Designing a minibinder against a DUF2591 domain-containing protein

The target is a DUF2591 domain-containing protein from Pseudomonadota. The site is made mostly of strands and the loops that join them, and it presents a mixture of aromatic, aliphatic and charged side chains. The binder is a helical protein of 94 residues. All structures and binding outcomes described here are computed, not measured.

Target sequence: MDDVLWKSFFDTCARVLGMGSRNAWQSSSWCSWTTFDRLQCDAGYWTCGFPDSSELRASYIADGGTWGQPFEYHQLAHVIVPAHFYWDRVSPDGFQSGKKSQPIAELSRALHDVGVPHRLTEAVLEIKLY

Starting binder sequence: SRRKALVMAQLKEMIARAIAQLADPDLSPEDRERARGAHNHLEIMLDVVGESNFSDEVYDELAAMLKRLLEENLTVEELAKEEKKIFLLVMRNH

The predicted pose of the binder on its target:
Amino acid sequence: MDDVLWKSFFDTCARVLGMGSRNAWQSSSWCSWTTFDRLQCDAGYWTCGFPDSSELRASYIADGGTWGQPFEYHQLAHVIVPAHFYWDRVSPDGFQSGKKSQPIAELSRALHDVGVPHRLTEAVLEIKLY
Amino acid sequence: SRRKALVMAQLKEMIARAIAQLADPDLSPEDRERARGAHNHLEIMLDVVGESNFSDEVYDELAAMLKRLLEENLTVEELAKEEKKIFLLVMRNH
């Protein structure tokens, strides 16, 4: 995965899955990701919606607020797109929760069409480099 | 397999605990974000383990980790910290 393929991956995710947010109930997309450095430290994964296409640069995600900081594509060790993700909301009407579905089979076809290598299962679509 | 069925049952119980934490109306915004993240990862793990065929050694390690966590009354912060270790093991072997 070079920078061109990574940018194509994120552009395709934004197009197919829609606008991401840090707040799952407001988000049309969801993922978990980690970096090579965090794997070496056993620090785990982050989770939120995908960055918008306007945040994508040639070699990095500029981050307009969705991922909380900039990330260079070469840092990314694993990105996971789950078939379903949990959301909740606290409002004046009380606690609400549910699950949203993501069209990962459609995403896989779109990624294939633009030449982005990936793995698709029933549970997830993923790019895993370790 | 019997080992896989045990891990699946343990993950379902962990999910139930994460949901119970999220149902607390008094969670701080920071703790709610932690609990939400942990719950999302537990749900992904359940689906991934369900479709996976790991070695007996991986199932035994998962079962031992989950047993220790289920024997404790974890805070939101503790559960979020520990789920990251389990998530890494599951995804490394997927």

In the starting model, the binder meets the target through helices 1, 2 and 4 and its C-terminal tail. Each step applies one or more mutations to the best design so far and is judged against that design.

Step 1. The mutation R32M replaces an arginine in binder helix 2 that rests against target V90. It may leave the binder about equally potent at binding the target, and the starting design stays. Methionine keeps the V90 contact, which suggests that the arginine contributes mainly its hydrocarbon stem and that its charge is dispensable.

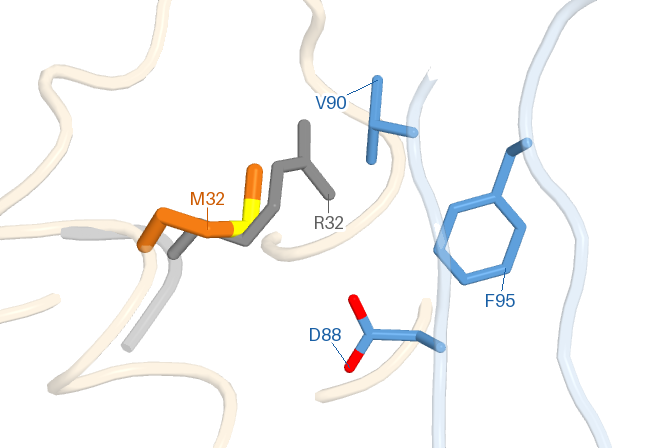
R32M near target D88, V90 and F95, with the old side chain in gray, the new one in orange and target residues in blue. Throughout, dashed lines are the polar contacts of just the one model drawn; the discussion ignores those that don't recur across predictions.

Step 2. I86V shortens a helix 4 residue of the binder that has no consistent contact with the target. No effect on affinity is expected, and the mutation is set aside. Valine also stays clear of the target, so the missing methylene group probably has little bearing on the interface.

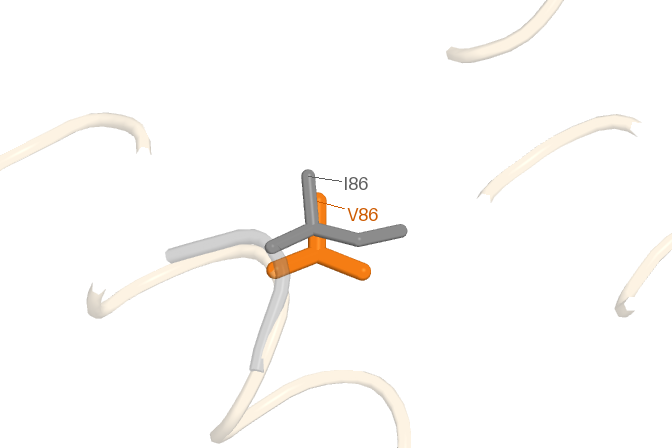
I86V, with no target residue near enough to be drawn.

Step 3. I44F, E51N and H94E are made together. In helix 2, binder I44 lies against target P82, while binder E51 hydrogen-bonds to target T121 and the backbone of E122 and A123. The terminal binder residue, H94, makes a backbone hydrogen bond with target R119. In the prediction, the combination likely makes a much looser binder, and it is dropped. F44 spreads over target I80, P82 and V124, and E94 forms salt bridges with R119 and K128, though close to the like-charged E126. N51, however, only grazes E122. The lost hydrogen bonds are a plausible cause, but this step cannot separate the three mutations.

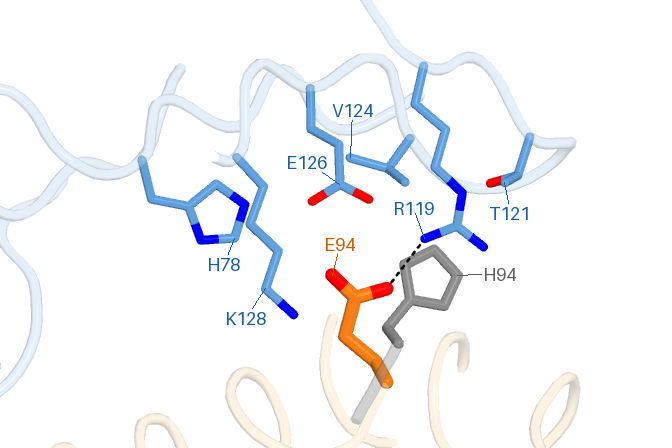
H94E among target H78, R119, T121, V124, E126 and K128.

Step 4. E51R reverses the charge of the binder glutamate that hydrogen-bonds to the target's T121–A123 loop and sits close to the negative E122. This mutation is predicted to render the binder far less potent, so the glutamate stays. R51 gains a salt bridge with target E122 but gives up the hydrogen bonds to the loop. A carboxylate can accept hydrogen bonds from a threonine hydroxyl and backbone amides, whereas the arginine side chain is a donor. That fit appears to matter more than pairing opposite charges.

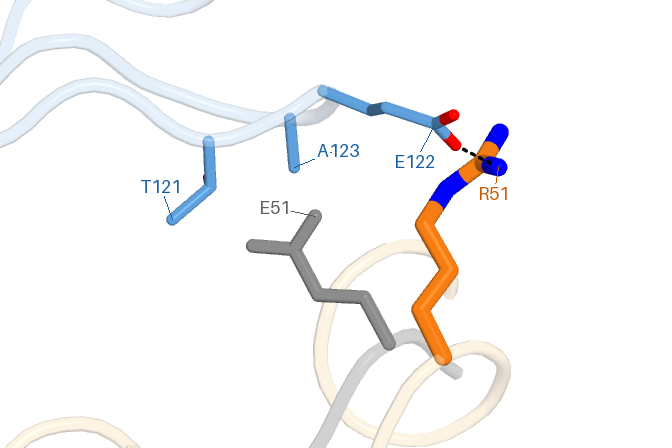
E51R beside target T121, E122 and A123.

Step 5. H94S puts a small polar residue at the binder's C terminus, where histidine bonds to target R119 through the backbone. The predicted effect on affinity is negligible, and the best design so far is unchanged. S94 makes a backbone hydrogen bond with target K128 instead, while binder R92 loses its own bond to that lysine. The tail seems to exchange one contact for another of similar value.

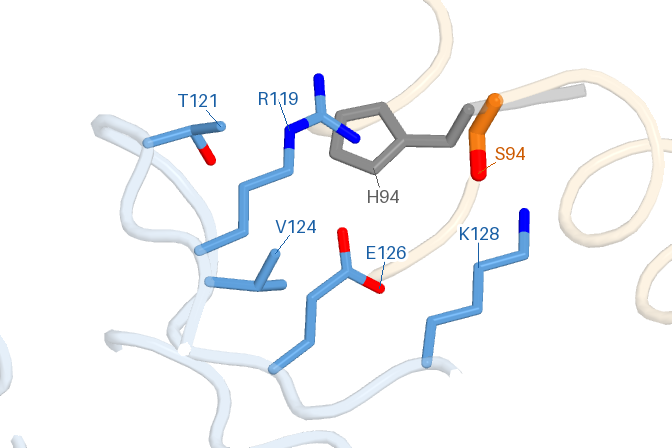
H94S with target R119, T121, V124, E126 and K128.

Step 6. H94N replaces the same histidine, again starting from its backbone bond to target R119. The modelled binder is likely neither tighter nor looser, so histidine remains. N94 hydrogen-bonds to target E126 and takes over the K128 backbone bond from binder R92. Together with step 5, this suggests an adaptable tail with several roughly equivalent ways to lie on the target.

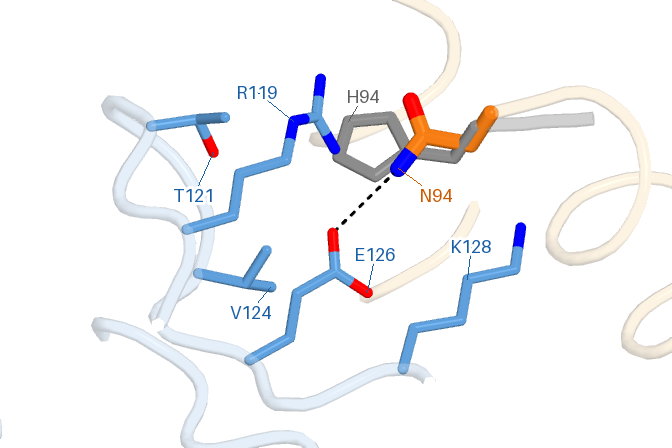
H94N near target R119, T121, V124, E126 and K128.

Step 7. L22F, R32L and R92Q alter three binder helices. L22 in helix 1 touches target Y86, R32 touches V90, and R92 in helix 4 lies against Y130 and makes a backbone hydrogen bond with K128. The set is predicted to leave potency about the same and is not kept. F22 reaches both Y86 and F95, but L32 loses steady contact and Q92 only brushes its partners. Binder N40 also lets go of target Y86. The gains and losses may cancel, or each may be minor.

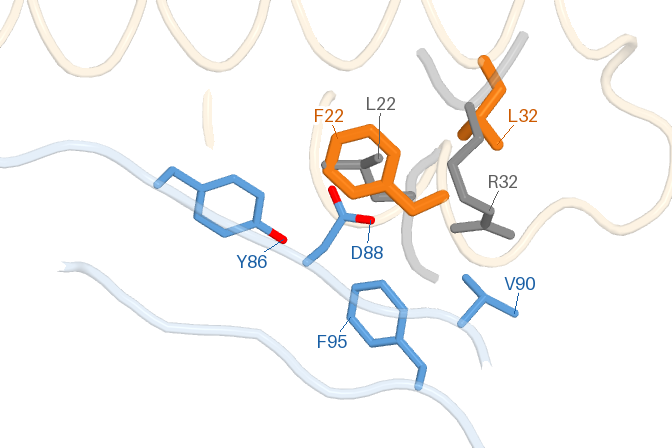
L22F and R32L facing target Y86, D88, V90 and F95.

Step 8. L22Y, V48A and R92Q come next. Binder L22 and R92 begin with the contacts just described, and V48 in helix 2 lightly touches target A123 and V124. No change in affinity is expected, and the starting design stands. Y22 lies against target D88 and F95, A48 still skims A123, and Q92 this time retains the contacts with K128 and Y130. Position 22 appears to have room for an aromatic ring, with no evident benefit in either combination.

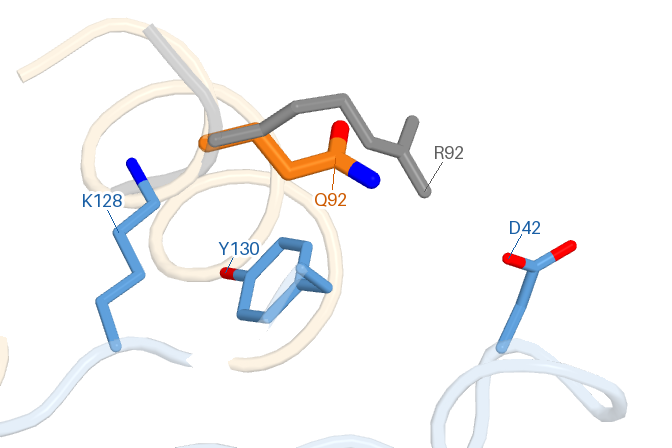
R92Q near target D42, K128 and Y130.

Step 9. E13Q removes a negative charge from binder helix 1, at a position without steady target contact. It likely makes a tighter binder in the prediction, and this becomes the best design so far. Q13 does not engage the target either. Elsewhere, binder L22 and A23 settle against target F95, and binder R36 shifts its packing from Y86 to D88. Similar shifts occur in steps that bring no gain, so the contacts do not explain the result. An indirect effect of charge is possible.

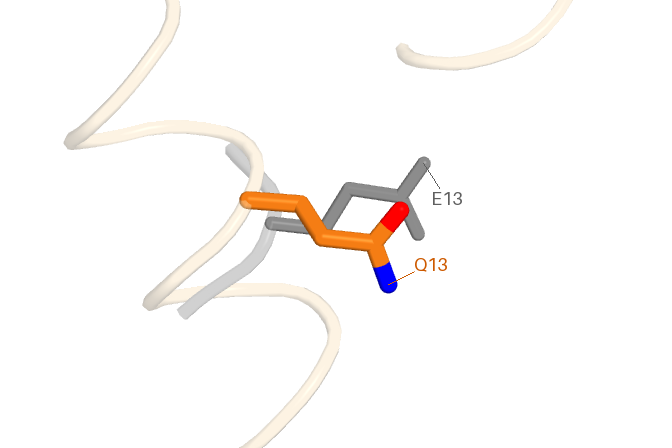
E13Q, which has no target residue close enough to show.

Step 10. H39R is added to the E13Q design, replacing a helix 2 histidine that lies against target Y86. Predicted potency is about equal, and the mutation is not carried forward from this step. R39 keeps the packing and adds a hydrogen bond to Y86, while a few contacts elsewhere come and go. Either side chain seems able to cover the tyrosine, and the added bond brings no clear advantage.

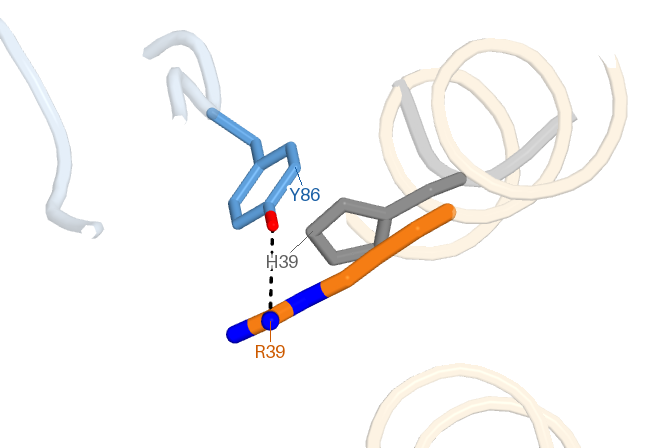
H39R next to target Y86.

Step 11. E43D, V48I and F87Y are combined. Binder E43 in helix 2 touches target Y86, V48 skims A123 and V124, and F87 in helix 4 sits against Y45 and I80. The expected effect on affinity is essentially none, so the E13Q design stays. The shorter D43 has only slight contact with Y86 and K99, while I48 meets V124 more fully. Y87 keeps Y45 and hydrogen-bonds to target S32, but loses I80. These conservative changes may offset one another.

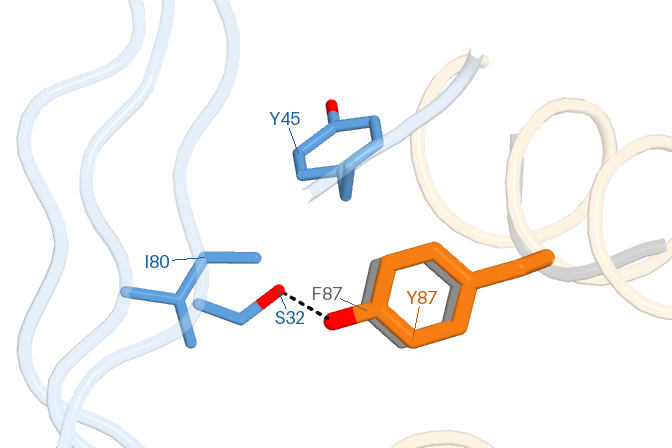
F87Y with target S32, Y45 and I80.

Step 12. R36A removes a binder side chain in helix 2 that lies along target D88 and forms a salt bridge with it. The binder is predicted to be neither tighter nor looser, and arginine is retained. A36 makes no steady contact, although small contacts appear elsewhere, including binder I19 with target F95. The salt bridge seems to be worth little, as is common when water competes for both charges.

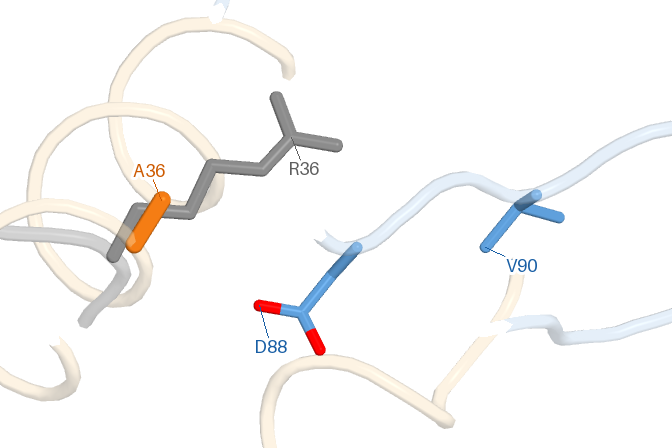
R36A opposite target D88 and V90.

Step 13. V48N places an amide where the binder's valine lightly touches target A123 and V124. It may render the binder less potent in the prediction, and it is discarded. N48 touches the same residues just as lightly, so direct contacts offer little explanation. Alanine and isoleucine were tolerated here within combinations, which suggests a preference for nonpolar side chains. Asparagine may be costly to shield from water, or may destabilize helix 2.

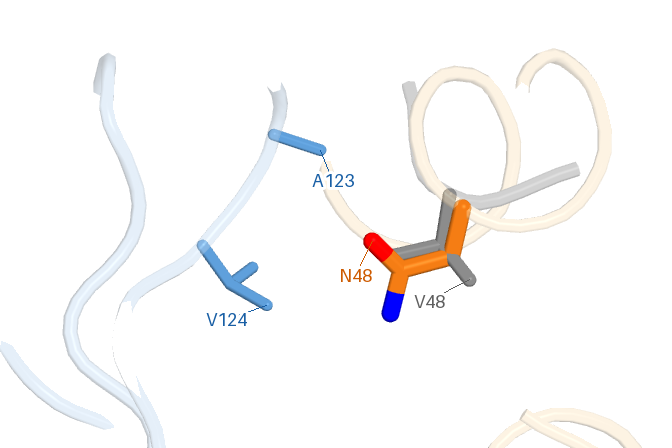
V48N beside target A123 and V124.

Step 14. L22G, N40V and E51Y are made together. Binder L22 now rests on target D88 and F95, N40 in helix 2 hydrogen-bonds to the Y86 backbone, and E51 holds the T121–A123 loop. The predicted effect on affinity is strongly detrimental, and the E13Q design remains. G22 loses contact, V40 touches target T47 but lacks the hydrogen bond, and Y51 merely leans on E122. Losing the glutamate's bonds fits step 4, though the other mutations may add to the damage.

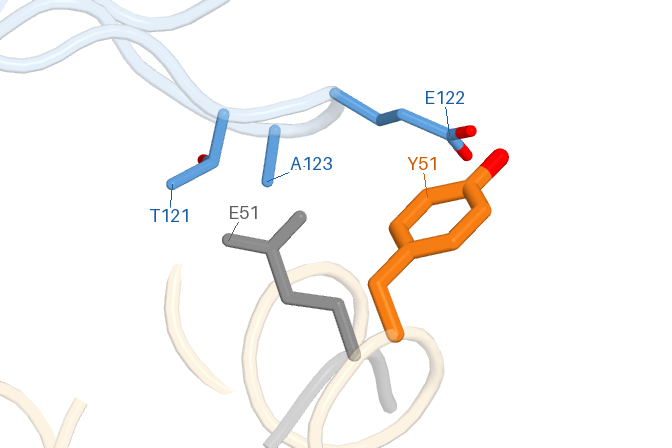
E51Y alongside target T121, E122 and A123.

Step 15. H39R, N40Q and K84S are combined. Binder H39 lies against target Y86, and N40 bonds to that residue's backbone. K84 in helix 4 touches target G44 and sits near the like-charged R38. The set is predicted to make a tighter binder, and all three mutations join E13Q in the best design so far. R39 stays on Y86 and hydrogen-bonds to target S97. The longer Q40 keeps the backbone bond and adds packing against W30 and Y86, while S84 removes a possible repulsion. Since H39R alone made no difference, the gain probably involves N40Q or K84S, but neither is isolated.

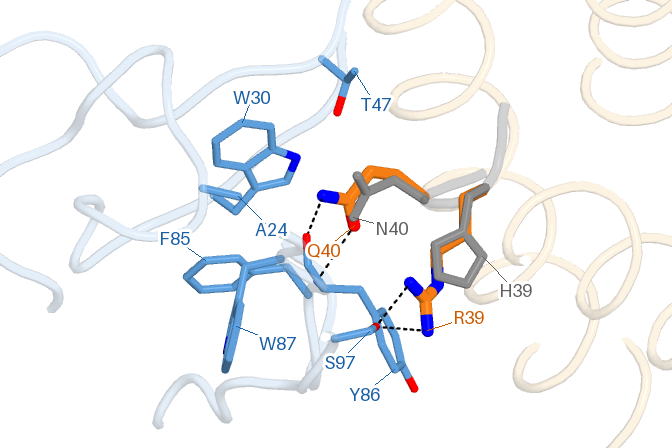
N40Q and H39R among target residues including W30, T47, Y86 and S97.

Step 16. R36V is made in this new background, where binder R36 still packs along target D88 and pairs with its charge. The binder is expected to be about equally potent, and the step 15 design stays. V36 only brushes D88. As with alanine in step 12, the salt bridge appears dispensable.

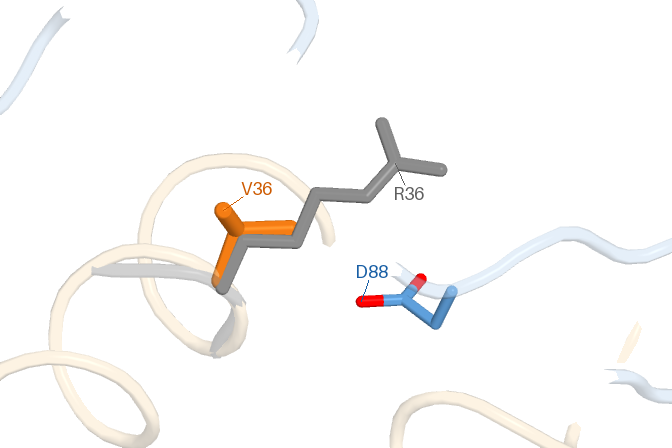
R36V facing target D88.

Step 17. I19D, R39N and E51Y are applied together. Binder I19 in helix 1 touches target F95, R39 engages Y86 and S97, and E51 hydrogen-bonds to the T121–A123 loop. The computed effect on affinity is strongly detrimental, and the mutations are dropped. D19 leaves F95, and N39 keeps Y86 but loses S97. Y51 lies against E122 and A123 without the glutamate's hydrogen bonds. That loss is shared by every replacement at position 51 and is the likeliest cause, although the other changes may contribute.

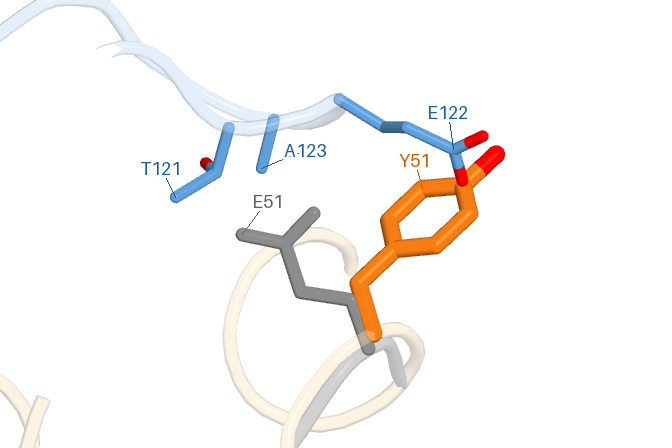
E51Y with target T121, E122 and A123.

The best design overall is that of step 15, carrying E13Q, H39R, N40Q and K84S. It is predicted to bind far better than the starting design, and its interface is modelled with confidence.

Final binder sequence: SRRKALVMAQLKQMIARAIAQLADPDLSPEDRERARGARQHLEIMLDVVGESNFSDEVYDELAAMLKRLLEENLTVEELAKEESKIFLLVMRNH

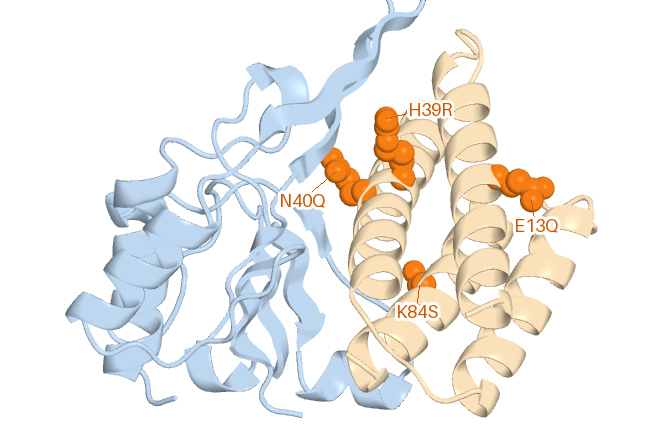
The final complex, with the target in pale blue, the binder in pale orange and the side chains that differ from the start as orange spheres.

The predictions favor, above all, a glutamate at binder position 51 to accept hydrogen bonds from the target's T121–A123 loop. Every design that replaces it has far weaker predicted binding, even when arginine supplies a salt bridge. Nearby, position 48 appears to want a nonpolar side chain, and asparagine is best avoided.

Around target Y86, the favored design places long polar side chains at binder positions 39 and 40, where arginine and glutamine both pack and hydrogen-bond. It also has uncharged residues at 13 and 84, although only the benefit at 13 is isolated.

The rest of the modelled interface is largely nonpolar. Binder I19, L22 and A23 cover target F95, binder I44 meets P82, and binder F87 and M91 cover Y45, H78 and I80. Binder H41 adds a hydrogen bond to target S32. None of these positions is tested alone, so their individual importance is uncertain. Binder positions 32, 36, 86 and 94 tolerate the single mutations tried, and appear to be poor places to seek a gain.